Client: The target is a rhodanese domain-containing protein from Campylobacterales: MLDLGALKSLSTEEFEQKQAEGFAVIDVRRNDEWEQYGIIEGSHKITFFDESGGYDIDKFLAAFSKIVTSKEQPFILVCAHARRTKSIGEFMSLKLNYENIYELEGGINWGWIDKGYQTINP

The starting antibody Fv, numbered sequentially along each chain, is: VH: QVQLVQSGAEVKKPGASVKVSCKASGYTFRNYAYNWVRQAPGQGLEWMGEISTFFGFTYYDEKFQGRVTMTRDTSISTAYMELSRLRSDDTAVYYCARVLISDDFPFGYWGQGTTVTVSS VL: DIQMTQSPSFLSASVGDRVTITCRASQSISDGLAWYQQKPEKAPKRLIYKASTIDSGVPSRFSGSGSGTEFTLTISSLQPEDFATYYCQQAFSVFLTFGQGTKLEIK

Predicted structure:
Amino acid sequence: MLDLGALKSLSTEEFEQKQAEGFAVIDVRRNDEWEQYGIIEGSHKITFFDESGGYDIDKFLAAFSKIVTSKEQPFILVCAHARRTKSIGEFMSLKLNYENIYELEGGINWGWIDKGYQTINP
Amino acid sequence: QVQLVQSGAEVKKPGASVKVSCKASGYTFRNYAYNWVRQAPGQGLEWMGEISTFFGFTYYDEKFQGRVTMTRDTSISTAYMELSRLRSDDTAVYYCARVLISDDFPFGYWGQGTTVTVSS
Amino acid sequence: DIQMTQSPSFLSASVGDRVTITCRASQSISDGLAWYQQKPEKAPKRLIYKASTIDSGVPSRFSGSGSGTEFTLTISSLQPEDFATYYCQQAFSVFLTFGQGTKLEIK
């Protein structure tokens, strides 16, 4: 069993429902990935890890907090294959006490594009 | 250049514990997660678990849950795997392998392996 | 738990042969598959990831194909240094699993 604090994994269908309910979608990929594969319409683009695996939590939170303004506000993390979002979601749950964190199962590549869903230009 | 150098061979009795180290050089240690994979004599590869250096989060394959502990010491760029309550079927070569924390496909670089022999 | 089954488990072939090793997943893993080569007393070496992307420094005679549940590693013209054991591995789940291996020996 993989228990990453408050992080919950959404199927593609559940993702669509939660987005329709107004959950903010945070795409944590890099610019080169957005340019190559596009984004899910309505996503907020906020890179967490750079190409070398580096990160700047304060910079991420400065942008993130303009979108998600309380610990109780739900949001959905998206990356390419749902590996980065597990690390980020666990961190945000256990160290930053966000309460309602979701991810897209399989990320955008496996959980969206491979299932025939469309992306838009970033 | 990138290197993962593991500690030397170990001989243990049933019921003991073993702690294998994996020292990294040539890159920024904290940007990677470290996975441990073992291989019993004449057998295939078996994944044991992962530790992320991003705040030290771990998860383990169910088979090893309760017996394995993975840790790291960022100050000396070293990952550790400890396996307790050893049995003879824990005799294997234990490998560490790194995964860039932002990468979706693991195991481009492996340590040289550490032979652990468990015999009465 | 995603089971990975390789076939054949053992393969005997000659230098110059075209060889094919198959890997089947117990459920769809999309393109979340890697192939490894392991020589005796050596750590595995990754050859292919994302089912078909050839790793840096890997000879072009190696290729991978497949998606979903069926995957193939092909060596187009076998060389003496290719005699080794080959493993597939799914990276679709955070709980990683390897195939049982295919030992490729000289005929």

Consultant: All structures and effects here are computed predictions rather than measurements, and real binding may differ.

Client: What does heavy F55Y + heavy S102T + light L96F do?

Consultant: Its predicted effect is neutral, so the starting design remains the parent. Heavy Y55 keeps the phenylalanine's contacts with target I57 and F91 and adds K95. Heavy S102 rests against target F49 and hydrogen bonds to the D50 backbone, whereas threonine only grazes that area. Light 96 hardly reaches target R83 with either side chain, and light S93 loses its backbone bond to that arginine.

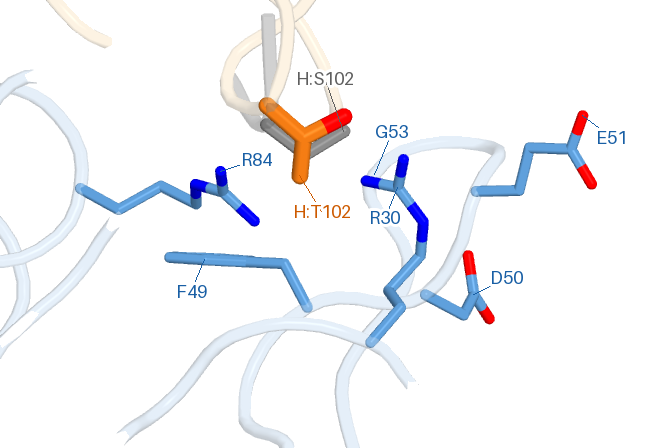
Heavy S102T near target R30, F49, D50, E51, G53 and R84, with the old side chain gray, the new one orange and the target blue. Dashes in these pictures mark polar contacts in a single prediction; the discussion ignores those that don't recur across predictions.

Client: What about heavy F54L?

Consultant: The predicted effect is positive, and this mutant becomes the parent. Leucine lies against the same largely aromatic patch as phenylalanine: target F48, F49, Y55, S87 and F91. Around it, heavy T53 gains contact with target F49, heavy F57 with target L94, and heavy I101 trades target G53 for R84. The smaller hydrophobic side chain may let the neighboring loops settle more comfortably.

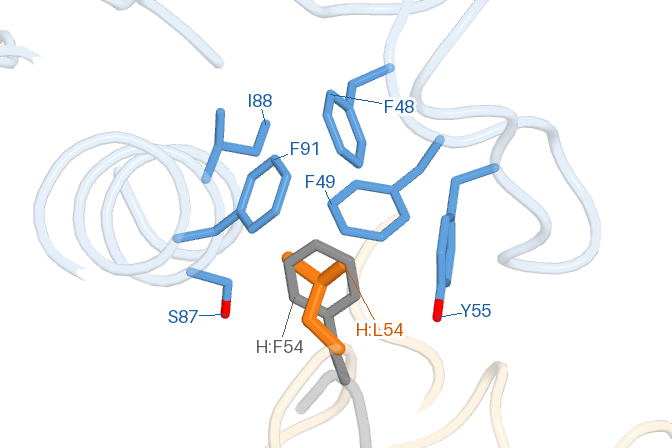
Heavy F54L with target F48, F49, Y55, S87, I88 and F91.

Client: And heavy T53P + heavy F57Y + light F92Y?

Consultant: Together they have a positive predicted effect and are carried forward. Heavy 53 exchanges packing against target F49 for a backbone hydrogen bond to S87. Heavy 57 keeps target E90 but leaves L94 for L2 and L4. Light 92 stays against target W110, while light S93 loses its backbone bond to target R83. Proline may steady heavy CDR-H2, though no single change can be credited.

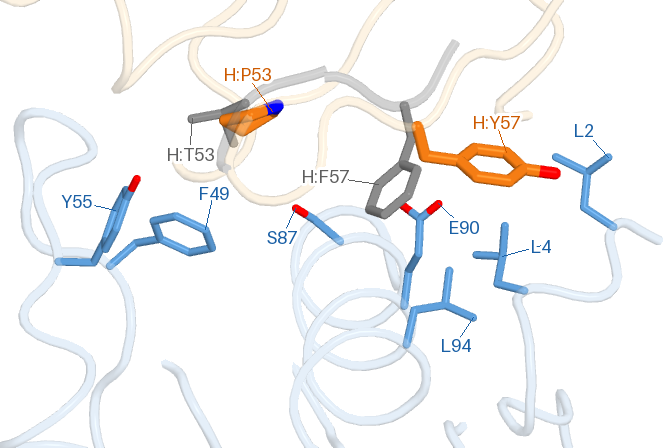
Heavy F57Y and heavy T53P with target L2, L4, F49, S87, E90 and L94.

Client: How does heavy Y32Q + heavy L54T + light D31M fare?

Consultant: The predicted effect is strongly negative, so the parent stays. There, heavy L54 fills the aromatic patch, light D31 hydrogen bonds to target W110, and heavy Y32 just brushes target S52. The mutant cannot be placed reliably on the target, so its contacts are unknown. Losing both the leucine's packing and the aspartate's bond is a plausible cause.

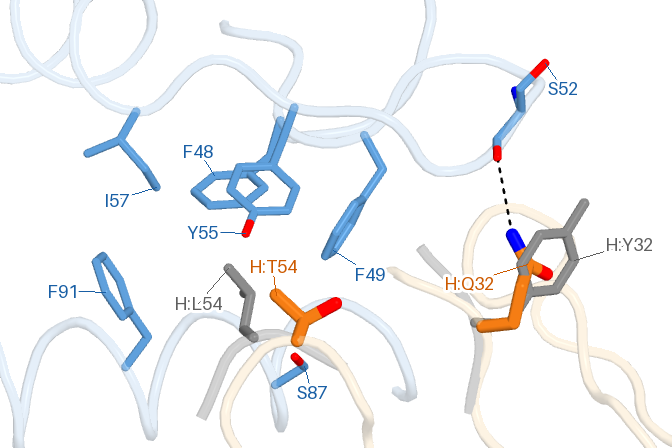
Heavy L54T and heavy Y32Q with target F48, F49, S52, Y55 and F91.

Client: What happens with heavy L54F + heavy F55I + light Y92M?

Consultant: A large negative effect is predicted. Phenylalanine at heavy 54 misses target F49 and I88, which leucine reaches. Heavy 55 gives up target L94 and K95 for F91, while light M92 still meets target W110. Heavy P53 also loses its bond to target S87. This fits the earlier preference for leucine, although the other changes may contribute.

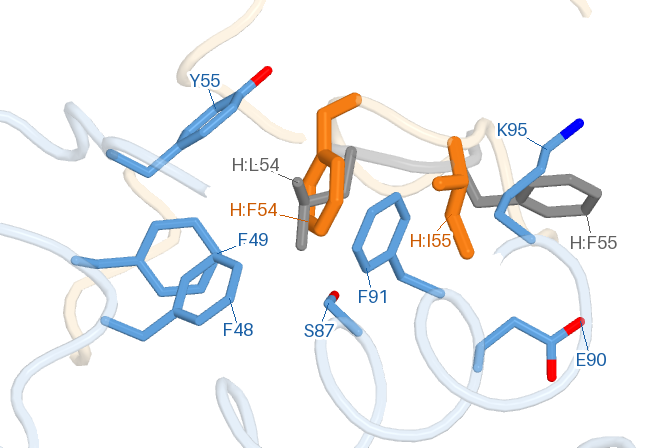
Heavy L54F and heavy F55I with target F48, F49, Y55, E90, F91 and K95.

Client: And heavy I101S alone?

Consultant: That has a negative predicted effect, so isoleucine stays. In CDR-H3 it lies against target F49, R83 and R84. Serine keeps target F49 and picks up G53, but reaches neither arginine. New polar contacts elsewhere, including a salt bridge from heavy E50 to target R83, do not compensate. The position probably needs nonpolar bulk, which can pack along the carbon stems of arginines.

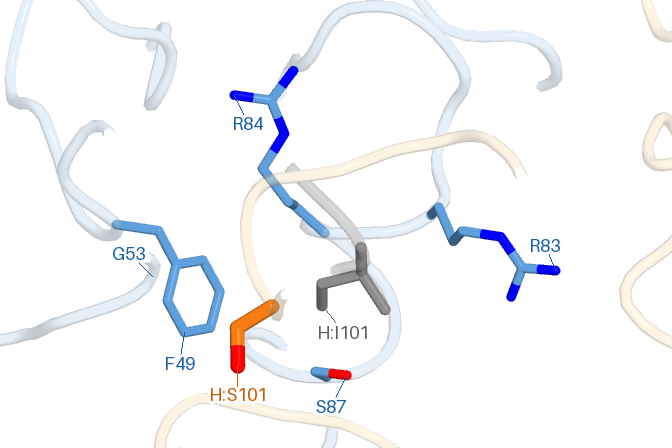
Heavy I101S with target F49, G53, R83, R84 and S87.

Client: What comes of heavy L54V + heavy S102F + light V94L?

Consultant: The effect is predicted to be negative. The shorter valine retains target F49, Y55 and F91 but loses F48, S87 and I88. Heavy F102 replaces a backbone bond to target R30 with packing across R30, F49, E51, G53 and R84, and nearby heavy D104 loses its salt bridge to target R84. Light 94 touches target K86 either way. An underfilled aromatic patch may be part of the cost.

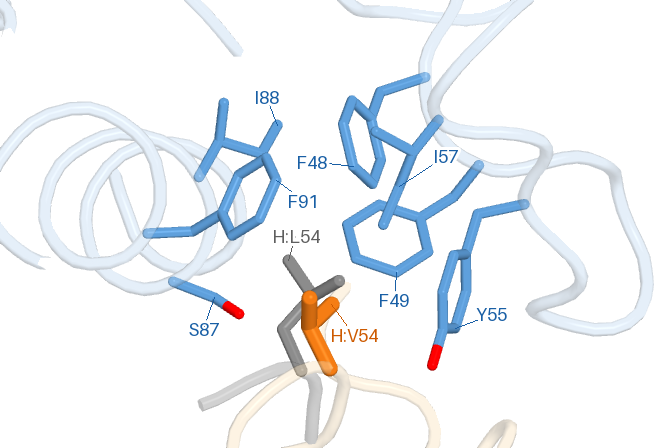
Heavy L54V with target F48, F49, Y55, S87, I88 and F91.

Client: How about heavy Y32V + heavy F55T + heavy S102E?

Consultant: This mutant's predicted effect is strongly negative. Heavy 32 loses its faint touch on target S52. Heavy T55 hydrogen bonds to target E90 and meets F91, but leaves L94 and K95. Heavy E102 keeps the backbone bond to target R30 and sits against E51, possibly an awkward pairing of acids. Heavy N31 also loses its bond to the target S52 backbone.

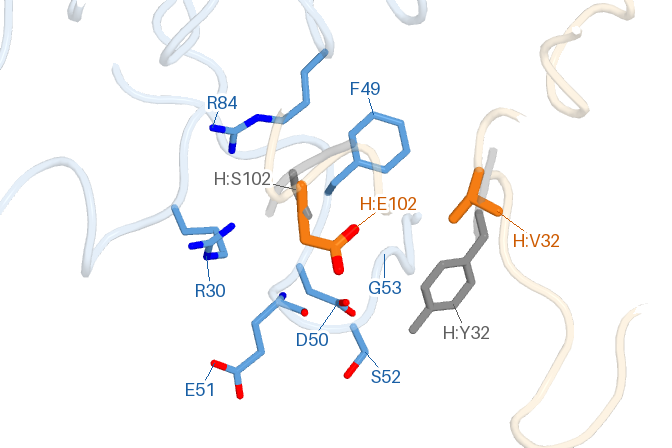
Heavy S102E and heavy Y32V with target R30, D50, E51, S52 and R84.

Client: What does heavy L54K + heavy S102W + heavy D104T give?

Consultant: It gives a large negative predicted effect. Of the leucine's partners, lysine keeps only target Y55, as might be expected of a charge at a hydrophobic patch. Heavy W102 swaps the bond to target R30 for bonds to the D50 and E51 backbones. Heavy T104 still bonds to target H81 but has no salt bridge to R84. The lysine is a likely culprit, though it is not isolated.

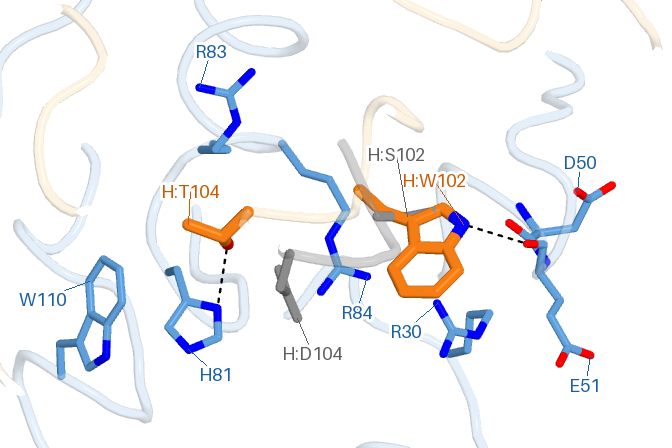
Heavy S102W and heavy D104T with target R30, D50, E51, H81, R84 and W110.

Client: And heavy L54F + heavy Y57F + heavy S102F?

Consultant: The predicted effect is sharply negative, and the parent is kept. Heavy F54 again misses target F49 and I88. Without its hydroxyl, heavy 57 shifts from target L2 and L4 back to L94. Heavy F102 leans on target R30, E51 and R84 but lacks the backbone bond to R30. Undoing earlier accepted changes may account for some of the drop.

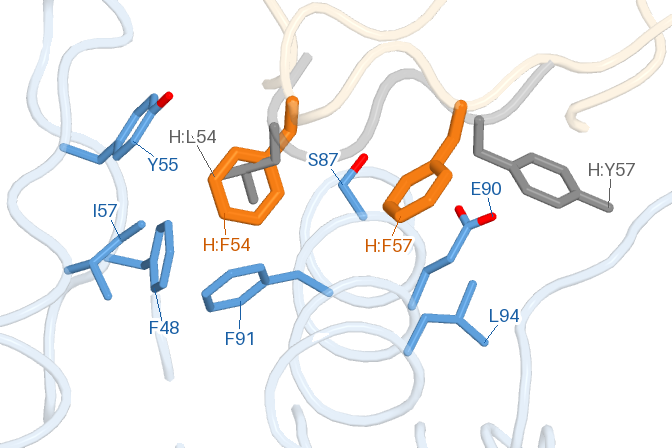
Heavy L54F and heavy Y57F with target F48, Y55, S87, E90, F91 and L94.

Client: What about heavy F55M + heavy F107I + light L96Y?

Consultant: Here the predicted effect is positive, making this the new parent. Light L96 has no stable target contact, whereas tyrosine both lies against target R83 and hydrogen bonds to it. Heavy E50 gains a salt bridge to the same arginine, while backbone bonds to it from heavy D104 and light A91 disappear. Heavy M55 keeps target E90 and L94 and trades K95 for F91. Heavy 107 has no stable target contact before or after. Gripping target R83 with side chains may help, but the changes cannot be separated.

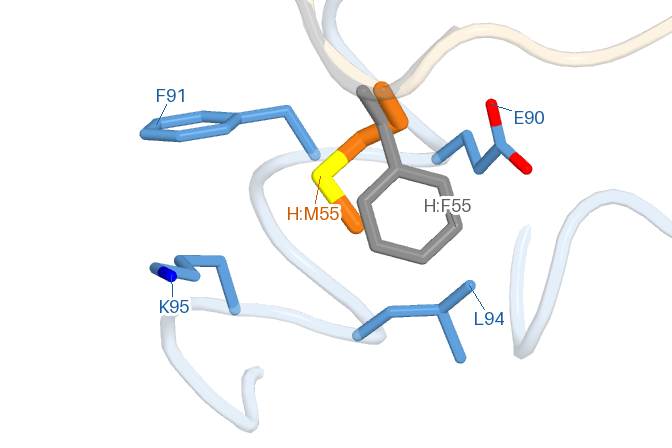
Heavy F55M with target E90, F91, L94 and K95.

Client: How does heavy N31V do?

Consultant: Its predicted effect is strongly negative, so asparagine stays. From CDR-H1, heavy N31 hydrogen bonds to the target S52 backbone and touches G53. Valine touches target G53 and Y55, but its side chain cannot form that bond. This exposed loop backbone seems to need a polar partner more than added packing.

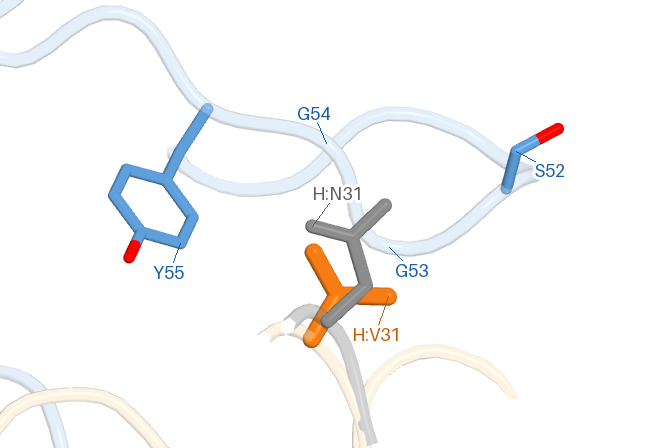
Heavy N31V with target S52, G53, G54 and Y55.

Client: And heavy S102R + light A91S + light F95P?

Consultant: A strongly negative effect is predicted. Heavy S102 bonds with target R30 and the D50 backbone. Arginine bonds with target E51 and R84 instead, but brings its positive charge close to target R30. Light P95 loses the phenylalanine's contact with target L2, and light 91 only skims target W110 either way. Repulsion and lost packing could both contribute.

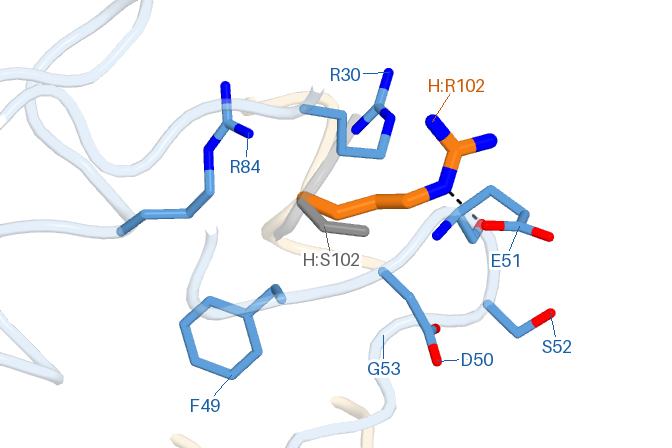
Heavy S102R with target R30, F49, D50, E51 and R84.

Client: What does heavy D104Y do?

Consultant: The predicted effect is about neutral, and the parent is unchanged. Aspartate touches target H81 and forms a salt bridge with R84, but also sits near the acidic E33. Tyrosine makes no lasting target contact. Relief from repulsion may offset the lost attraction, so this salt bridge appears dispensable.

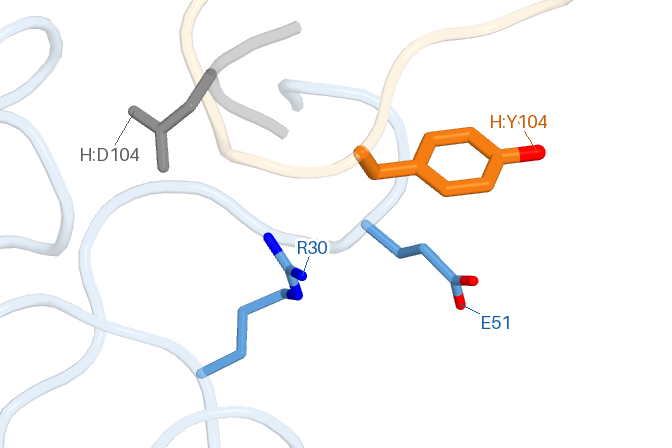
Heavy D104Y with target R30 and E51, the old binder superimposed on the new pose.

Client: How about heavy R30Y + heavy E50Q + light S30D?

Consultant: The predicted effect is negative by a wide margin. Heavy Y30 settles against target Y55, which the arginine hardly reaches, but heavy Q50 loses the salt bridge to target R83. Light S30 hydrogen bonds to target D114, and aspartate puts a like charge there instead. Heavy D103 also loses its salt bridge to target R30. Poorer charge matching is a reasonable explanation.

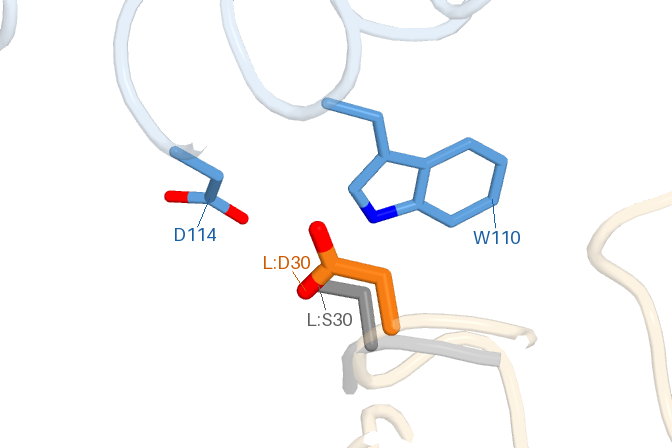
Light S30D with target W110 and D114.

Client: Which design is best overall?

Consultant: It carries heavy T53P + heavy F54L + heavy F55M + heavy F57Y + heavy F107I + light F92Y + light L96Y. Against the start, the predicted effect is strongly positive, and the interface is modelled with confidence.

Its sequence is: VH: QVQLVQSGAEVKKPGASVKVSCKASGYTFRNYAYNWVRQAPGQGLEWMGEISPLMGYTYYDEKFQGRVTMTRDTSISTAYMELSRLRSDDTAVYYCARVLISDDFPIGYWGQGTTVTVSS VL: DIQMTQSPSFLSASVGDRVTITCRASQSISDGLAWYQQKPEKAPKRLIYKASTIDSGVPSRFSGSGSGTEFTLTISSLQPEDFATYYCQQAYSVFYTFGQGTKLEIK

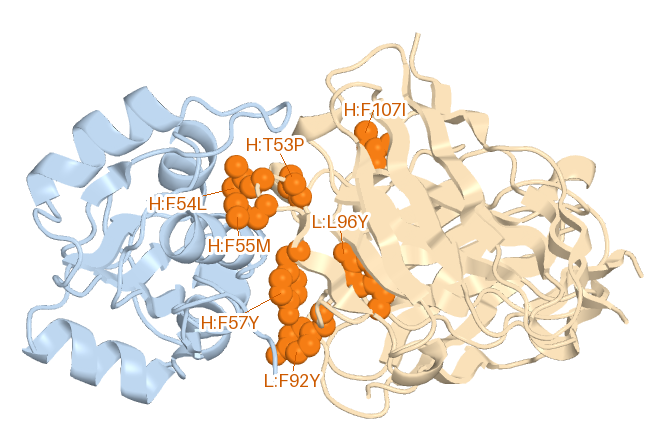
The final complex, with the target pale blue, the binder pale orange and side chains that differ from the start as orange spheres.

Client: What does this target want from a binder?

Consultant: Single changes give the clearest guidance. The predictions favor leucine at heavy 54 in the patch around target F48, F49, Y55 and F91, nonpolar bulk at heavy 101 against target F49 and R84, and a hydrogen-bonding asparagine at heavy 31 for the target S52 backbone.

With less certainty, they favor heavy E50 and light Y96 around target R83, heavy M55 along the target helix bearing E90, F91 and L94, and heavy Y57 near target D3 and L4. Aromatic heavy F105 and light Y92, with polar light S30 and D31, surround target W110.

They also favor keeping heavy 102 small and polar, since bulky or charged replacements appear only in negative combinations. They argue against a shorter, aromatic or charged residue at heavy 54, like charges beside target R30 or D114, and assuming that added contacts alone improve a design.